Q: The target is a histidine kinase from Pyrobaculum, possibly just one domain of it: MNAGAIASKNVICIKPSASILDAAKLMAQRNIGFLIVSSDCKRDLAGVISERDIIRAIASGIQPSEPVDNIMTRKVVYVYKDTPVWEIARLMRKYNIRHILVMDNGQIFGVISIRDLLKESDVIERLVEYAEERIDEISAHD

The starting design is a 63-residue minibinder: PTFDELHEEFLEAFDNIDDDDEFREALEERKEDFKDNKGMDERIVRKFVDIFLDFWDIEQNGQ

Predicted complex (target, then binder):
Amino acid sequence: MNAGAIASKNVICIKPSASILDAAKLMAQRNIGFLIVSSDCKRDLAGVISERDIIRAIASGIQPSEPVDNIMTRKVVYVYKDTPVWEIARLMRKYNIRHILVMDNGQIFGVISIRDLLKESDVIERLVEYAEERIDEISAHD
Amino acid sequence: PTFDELHEEFLEAFDNIDDDDEFREALEERKEDFKDNKGMDERIVRKFVDIFLDFWDIEQNGQ
């Protein structure tokens, strides 16, 4: 069970020059909390922006008319199509992120949310199996 | 009981409960039920709980 199998391929992007207000409207219109910031929604990965990034920006006094470029996260955590689900889960925990980007051959492939992971019983089964293997290894050294 | 049944109940709690204490109580009740009344291995049920609590915390506090 890998990222390619569970990712949402309906990627929603916004240009870096678009306003924070435009990003909020797009998120509300599509009922999503995460956008890829890209000029072509294909190879140009400028950053990502979450609904919480917008909330924090507004709370700190940044105007909604300012471009998303000013508040986006530039150091994007991403995985590849063949990345196994336990590594995806590990990265989400490590970076405290609710969405992870999937790249393939230099292109934006898809996005995985927490719910994308949790809604698949096979994914949960793999995560349990992986955790069980590590517990057994620890017990064997005791 | 199967992973599918436990999974469905945990996912329903994750999707429909907003209060942190209520969610944790719901998982605990399900854990005890599946362990004591439906015969699931306690180690497996506990890991199921750990996974859902980890992601609950990220959903509540993450980016």

How does it sit on the target?

A: Its first and third helices form the binding face. Binder Leu11, Phe14, Phe48, Ile51, Phe52 and Phe55 cover a hydrophobic patch that includes target Ile114, Leu118, Ile124 and Leu127. Salt bridges lie around the edge, and the binder's tail hydrogen-bonds to target Arg52 and Asn96. All structures and binding effects here are computed predictions and may be mistaken.

Q: With that design as the incumbent, what do H7L and I58N do?

A: The variant ranks far worse, with no reliable bound pose. In helix 1, His7 hydrogen-bonds to the backbone of target Leu118, which a leucine side chain cannot do. In helix 3, Ile58 nestles against target Ile97 and Ile114, where polar asparagine probably fits poorly. Either loss could be responsible.

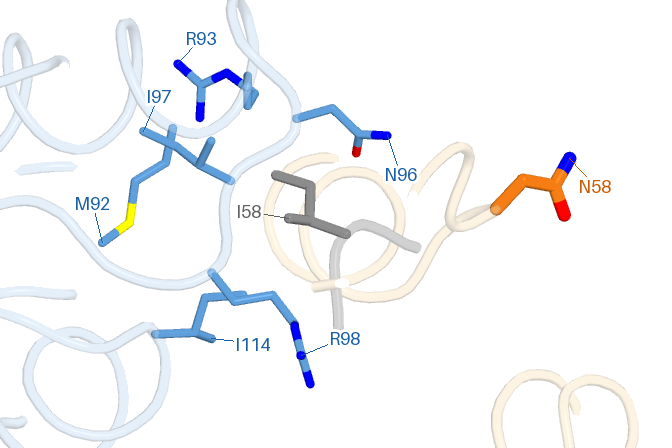
I58N overlaid on the incumbent's pose near target Ile97 and Ile114, with the old side chain gray, the new one orange and target residues blue. Only one of the repeated predictions is pictured each time, with dashes for its possible hydrogen bonds; the text follows the consensus of the predictions, so the two can differ.

Q: What about R43F, I58Y and Q60E, all in helix 3?

A: Predicted affinity decreases sharply, and the binder's placement becomes uncertain. Phenylalanine cannot replace Arg43's salt bridges to target Glu132 and Asp136, and tyrosine may be too bulky for Ile58's niche. Gln60 holds target Arg52 through its backbone, which glutamate could also do in principle.

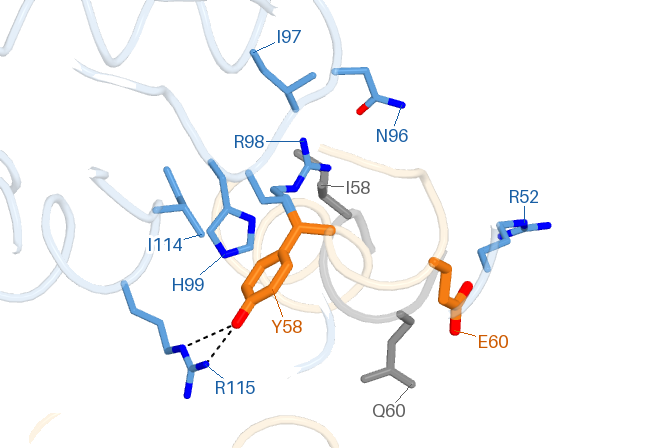
I58Y and Q60E near target Arg52, Ile97, Arg98 and Ile114.

Q: And I58Y combined with R43Y and K47W?

A: This comes out far behind in the prediction, again without a trustworthy pose. Arg43 gives up its charge, and a rigid indole replaces the flexible Lys47 beside target Val128 and Ala131. The recurring Tyr58 is a suspect, though it is never seen alone.

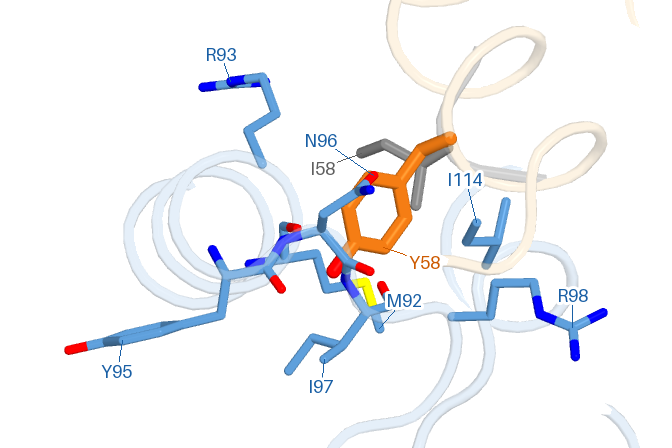
I58Y overlaid on the incumbent's pose among target Arg93, Asn96, Ile97 and Ile114.

Q: How do F14W, D15Y and I51K fare?

A: They rank worse. In helix 1, Trp14 keeps phenylalanine's contacts with target Ile114 and Leu118, but Tyr15 only grazes target Arg115, where aspartate forms a salt bridge. In helix 3, Lys51 retains target Leu127 and loses Val128. The missing ion pair and a charge on hydrophobic surface are both plausible costs.

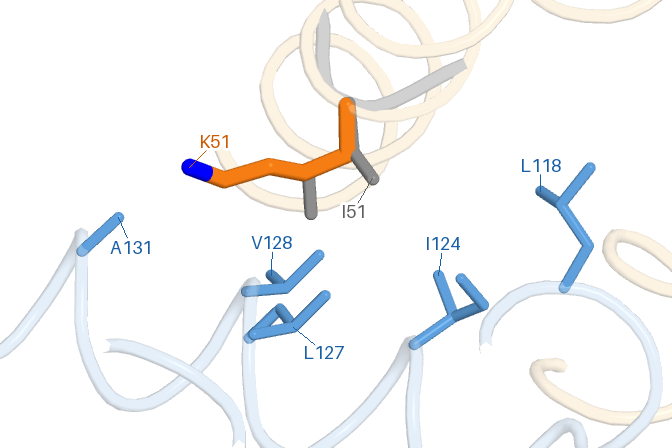
I51K beside target Ile124, Leu127 and Val128.

Q: What if F14L and F52L replace two rings with leucine?

A: Predicted affinity decreases steeply. Leu14 has no lasting hold on the target, while Leu52, in helix 3, loses target Ile124 and just brushes Leu118. Binder Asp15's salt bridge also goes. Leucine is hydrophobic but apparently lacks the reach of these rings.

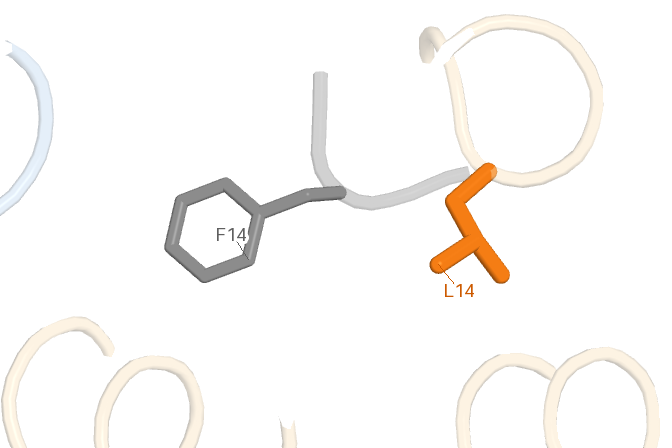
F14L, with the incumbent overlaid on the variant's pose and no target residue near enough to draw.

Q: What comes of H7Y, K47P and I58A?

A: The variant ranks far worse, and no dependable complex emerges. Tyrosine may not reproduce His7's hydrogen bond, proline at 47 is likely to disrupt helix 3, and alanine removes most of the bulk that Ile58 presents to target Ile97 and Ile114.

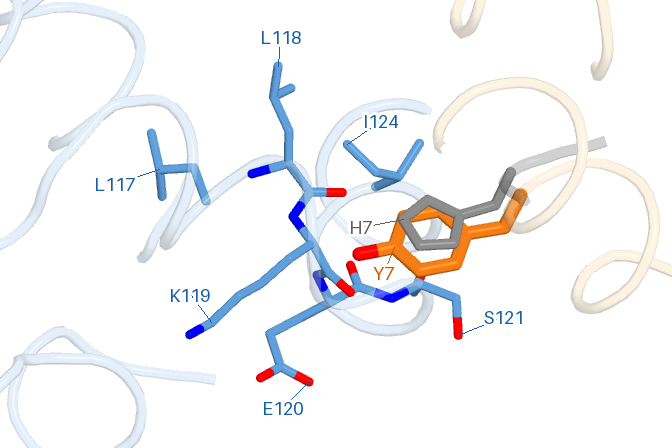
H7Y overlaid on the incumbent's pose near target Leu118, Lys119, Glu120 and Ser121.

Q: How about F14D, with G62A in the tail?

A: It comes out far behind in the prediction. Asp14 trades hydrophobic contact for a salt bridge to target Arg115, while binder Asp15 loses its own. Ala62 keeps the backbone bond to target Arg52, adds one to Arg98 and touches Asn96 and Ile97. Those gains seemingly cannot offset the missing ring.

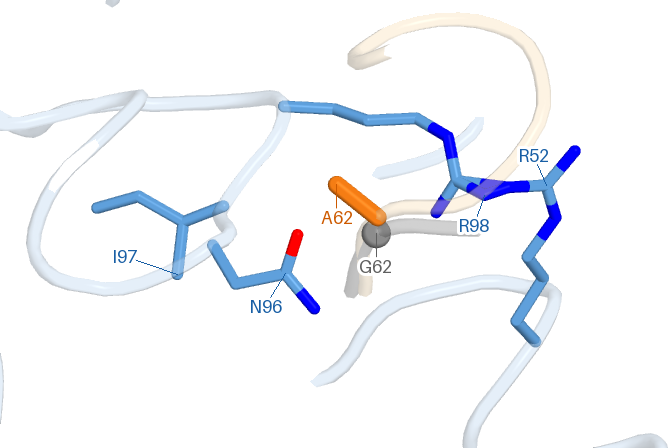
G62A near target Arg52, Asn96, Ile97 and Arg98.

Q: What happens with K47R, F52L and G62L?

A: Predicted affinity decreases greatly, and the pose is too uncertain to read. Arginine preserves Lys47's charge, but Leu52 offers less surface to target Leu118 and Ile124. Leucine at 62 may also crowd the tail where glycine bonds to target Arg52.

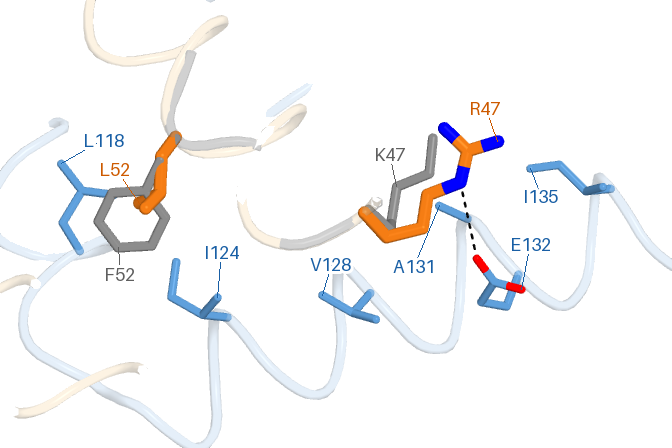
K47R and F52L near target Leu118, Ile124, Val128 and Ala131.

Q: And F52L paired with F14V?

A: That ranks worse. Val14 falls away from target Ile114 and Leu118, and Leu52 scarcely reaches Leu118, again suggesting an underfilled interface. The contacts do not explain why the penalty is milder than with Leu14.

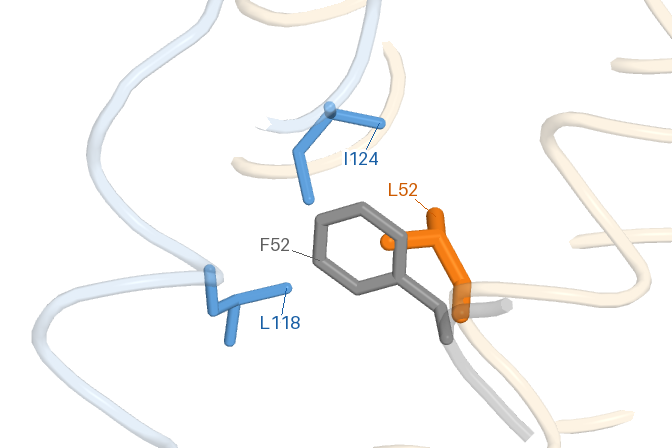
F52L beside target Leu118 and Ile124.

Q: What do E28R, D50N and Q63N do?

A: Predicted affinity increases, and this variant becomes the incumbent. Neither Glu28 in helix 2 nor Asp50 in helix 3 has a steady partner beforehand. Now Arg28 touches target Ile138 and forms a salt bridge with Asp142, while Asn50 lies against target Asp136 and hydrogen-bonds to the backbone of Arg134. In the tail, Asn63 keeps the backbone bond to target Asn96 and adds hydrogen bonds to Ser50, Asp53 and Arg56.

Binder Lys31 also engages target Asp136 and Ser139, although binder Arg43 lets go of Glu132. Shedding negative charge probably suits the target's acidic C-terminal stretch, but no single substitution can take the credit.

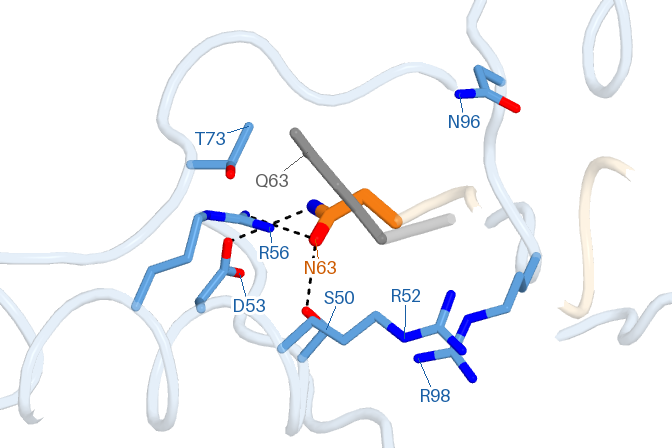
Q63N among target Ser50, Asp53, Arg56 and Asn96.

Q: From that incumbent, what about F14K, R24L and F52M?

A: The variant ranks far worse. Lys14 replaces a hydrophobic contact with a positive charge close to target Arg115, and Leu24 in helix 2 forfeits arginine's salt bridge to target Glu137. Met52 still meets target Leu118 and Ile124, so the electrostatic changes and the loss of Phe14 are likelier causes.

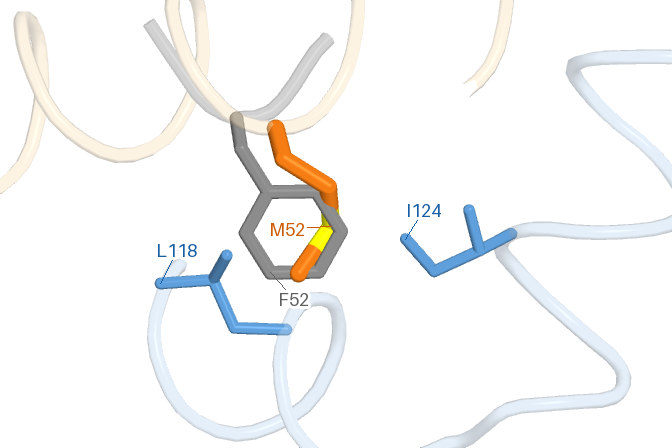
F52M against target Leu118 and Ile124.

Q: How do L11F, V49H and F52V compare?

A: They come out behind in the prediction. In helix 1, Phe11 keeps leucine's contacts with target Leu118 and Lys119. In helix 3, His49 loses valine's hold on target Asp136 and Ile138 and only skims His141, while Val52 keeps Leu118 but not Ile124. Thinner hydrophobic coverage may explain the result.

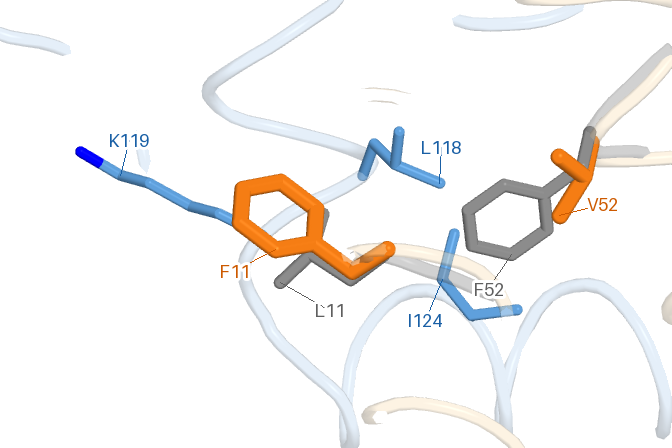
L11F and F52V near target Leu118, Lys119 and Ile124.

Q: What of D15M, L27E and F52T?

A: Predicted affinity decreases by a wide margin. Neutral Met15 cannot form the salt bridge to target Arg115. Glu27 in helix 2 abandons leucine's contact with target Ile138 and brings negative charge toward an acidic region. Small, polar Thr52 loses touch with the target, and binder Arg28 also disengages.

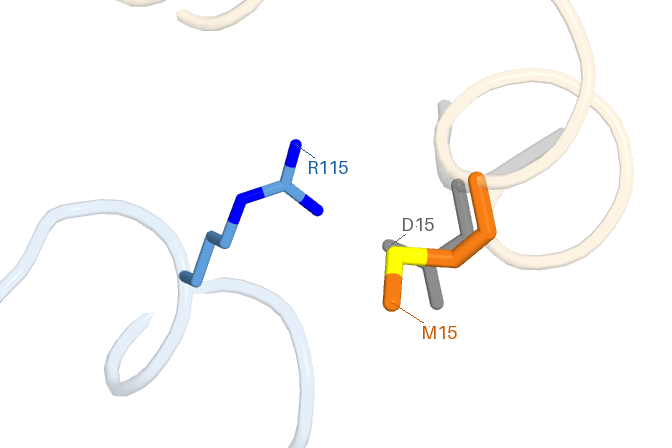
D15M beside target Arg115.

Q: And F48M with E59M, both in helix 3?

A: This variant ranks better and takes over as the incumbent. Met48 keeps target Ile124 but loses the ring's contact with Val128. Met59 retains glutamate's backbone bond to target Arg52, adds one to Arg98, and lays its side chain against Arg98 and Ile114. Nearby, binder Ile58 gains target Met92, and binder Asn61 bonds to Asn96. Methionine at 59 plausibly extends the hydrophobic interface, though the pair's effects cannot be separated.

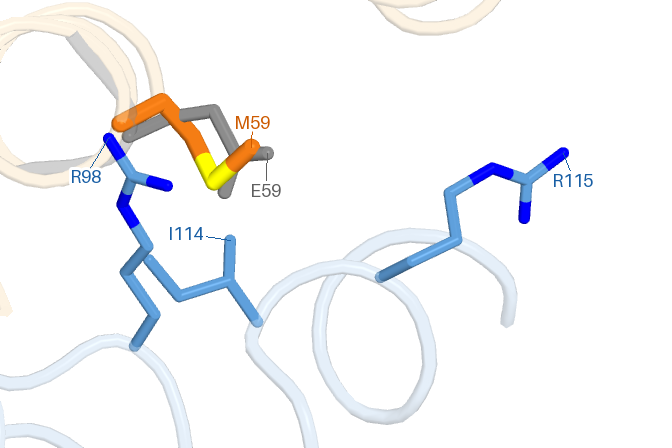
E59M near target Arg98, Ile114 and Arg115.

Q: Building on that, what do F14A, V49L and F52L give?

A: They come out far behind in the prediction. Ala14 no longer reaches target Ile114 or Leu118, and Leu52 retains only Ile124. Leu49, though larger than valine, loses target Asp136 and Ile138, so shape may matter there as well as hydrophobicity.

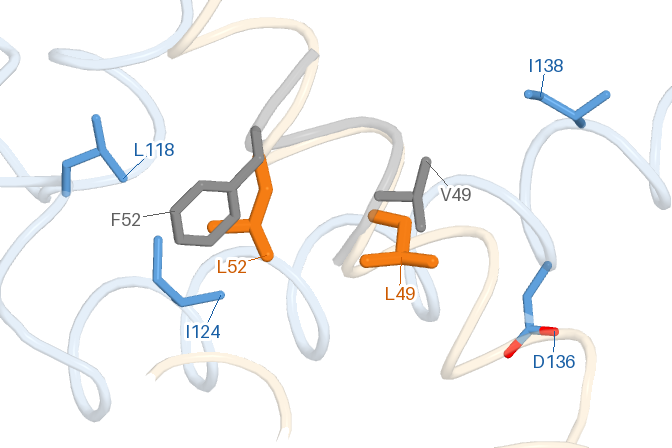
F52L and V49L near target Leu118, Ile124, Asp136 and Ile138.

Q: What about F3W, K47R and F52Y?

A: The variant ranks far worse. Trp3 in helix 1 adds target Ser121 to phenylalanine's contacts, and Arg47 gains a salt bridge to target Glu133. However, Tyr52 loses target Ile124, and binder His7 and Leu11 slip off Lys119. A hydroxyl in the hydrophobic patch may cost more than the new edge contacts return.

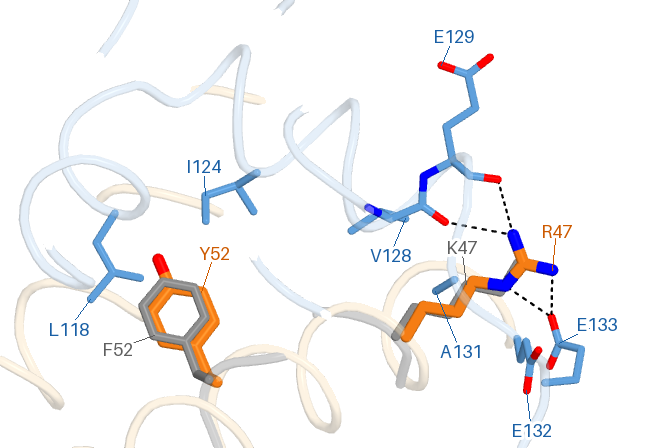
K47R and F52Y near target Leu118, Ile124, Val128 and Glu133.

Q: How do M48I, I58T and N61R turn out?

A: Predicted affinity decreases. Ile48 still touches target Ile124, and Arg61, at the end of helix 3, keeps the backbone bond to target Asn96. Thr58 holds target Asn96, Ile97 and Ile114 but loses Met92, Arg93 and Arg98. The smaller, more polar residue probably fills this niche less well.

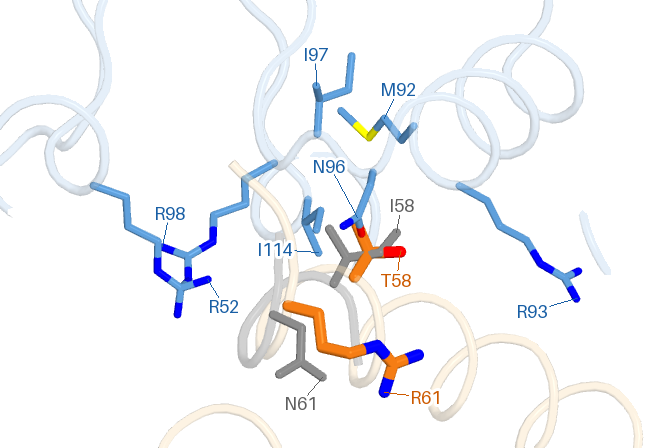
I58T and N61R near target Met92, Arg93, Asn96, Ile97 and Ile114.

Q: What is the effect of L11H, K31E and I51L?

A: The combination ranks worse. His11 keeps target Leu118 and Lys119 but drops Arg115, and Leu51 exchanges target Val128 for Ile124. In helix 2, Glu31 loses lysine's salt bridge to target Asp136 and its hydrogen bond to Ser139. That charge reversal is the clearest chemical mismatch.

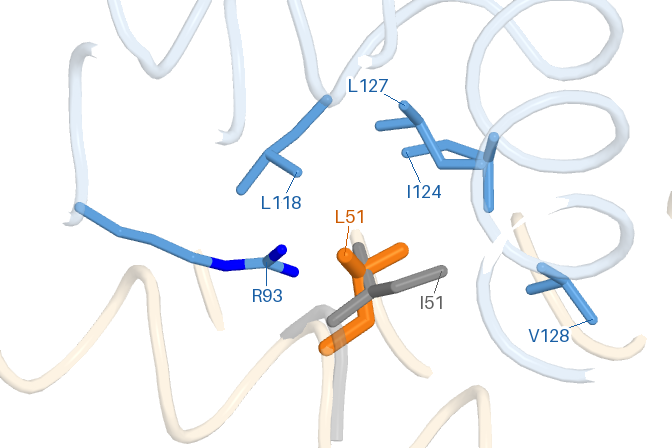
I51L near target Ile124, Leu127 and Val128.

Q: And R46I with F55M, in helix 3?

A: Predicted affinity is about unchanged, so the incumbent stays. Ile46 gives up arginine's salt bridge to target Glu133 and its bond to the Arg134 backbone. Met55 keeps target Ile114 and Leu118 and gains Arg93, but loses Ala89, Met92 and Leu117. The contacts do not explain why these losses are tolerated.

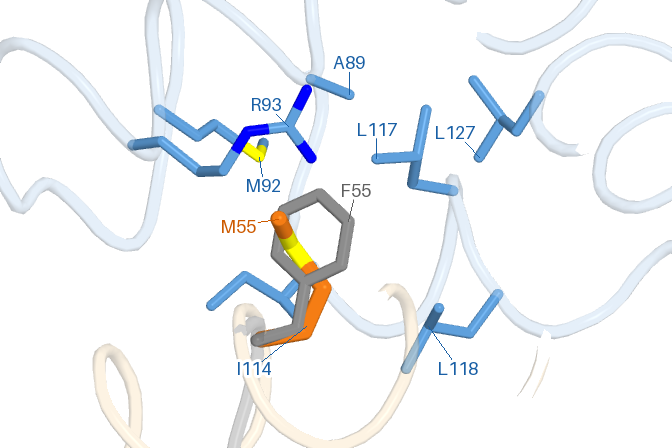
F55M among target Ala89, Met92, Arg93, Ile114 and Leu118.

Q: Which design is best overall?

A: The one carrying E28R, D50N, Q63N, F48M and E59M. It ranks far better than the start and has a confidently predicted interface.

Its sequence is: PTFDELHEEFLEAFDNIDDDDEFREALRERKEDFKDNKGMDERIVRKMVNIFLDFWDIMQNGN

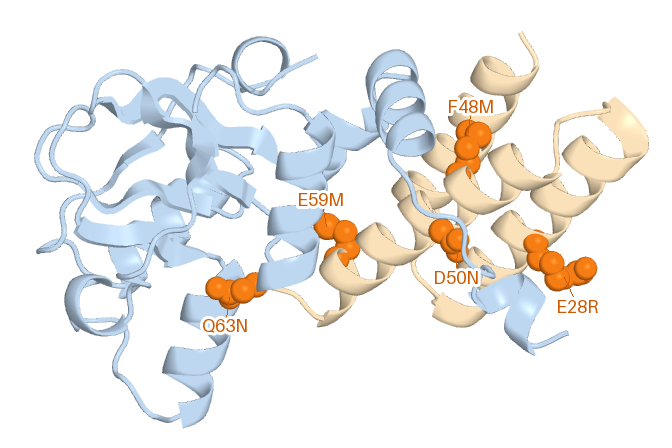
The final complex, with the target pale blue, the binder pale orange and side chains that differ from the start as orange spheres.

Q: What does this target want from a binder?

A: The predictions favor full hydrophobic coverage of target Ile114, Leu118 and Ile124, with phenylalanine at binder positions 14 and 52, and isoleucine at 58 beside target Ile97. Every variant altering one of these ranks worse, although always with other substitutions present. Leu11, Val49 and Ile51 add nonpolar support. Methionine features at 48 and 59 in the best design and appears tolerable at 55.

Around that core, they favor matched polar partners: binder His7 for the target's Leu118 backbone, Asp15 for target Arg115, and basic residues at 24, 28 and 31, with neutral Asn50, facing the target's acidic C-terminal stretch. In the tail, they favor backbone bonds to target Arg52, Asn96 and Arg98, with Asn63 reaching target Ser50, Asp53 and Arg56.

They argue against shrinking the core side chains, putting charges or hydroxyls on the hydrophobic patch, placing proline in helix 3, and turning acidic residues toward the target's C-terminal end.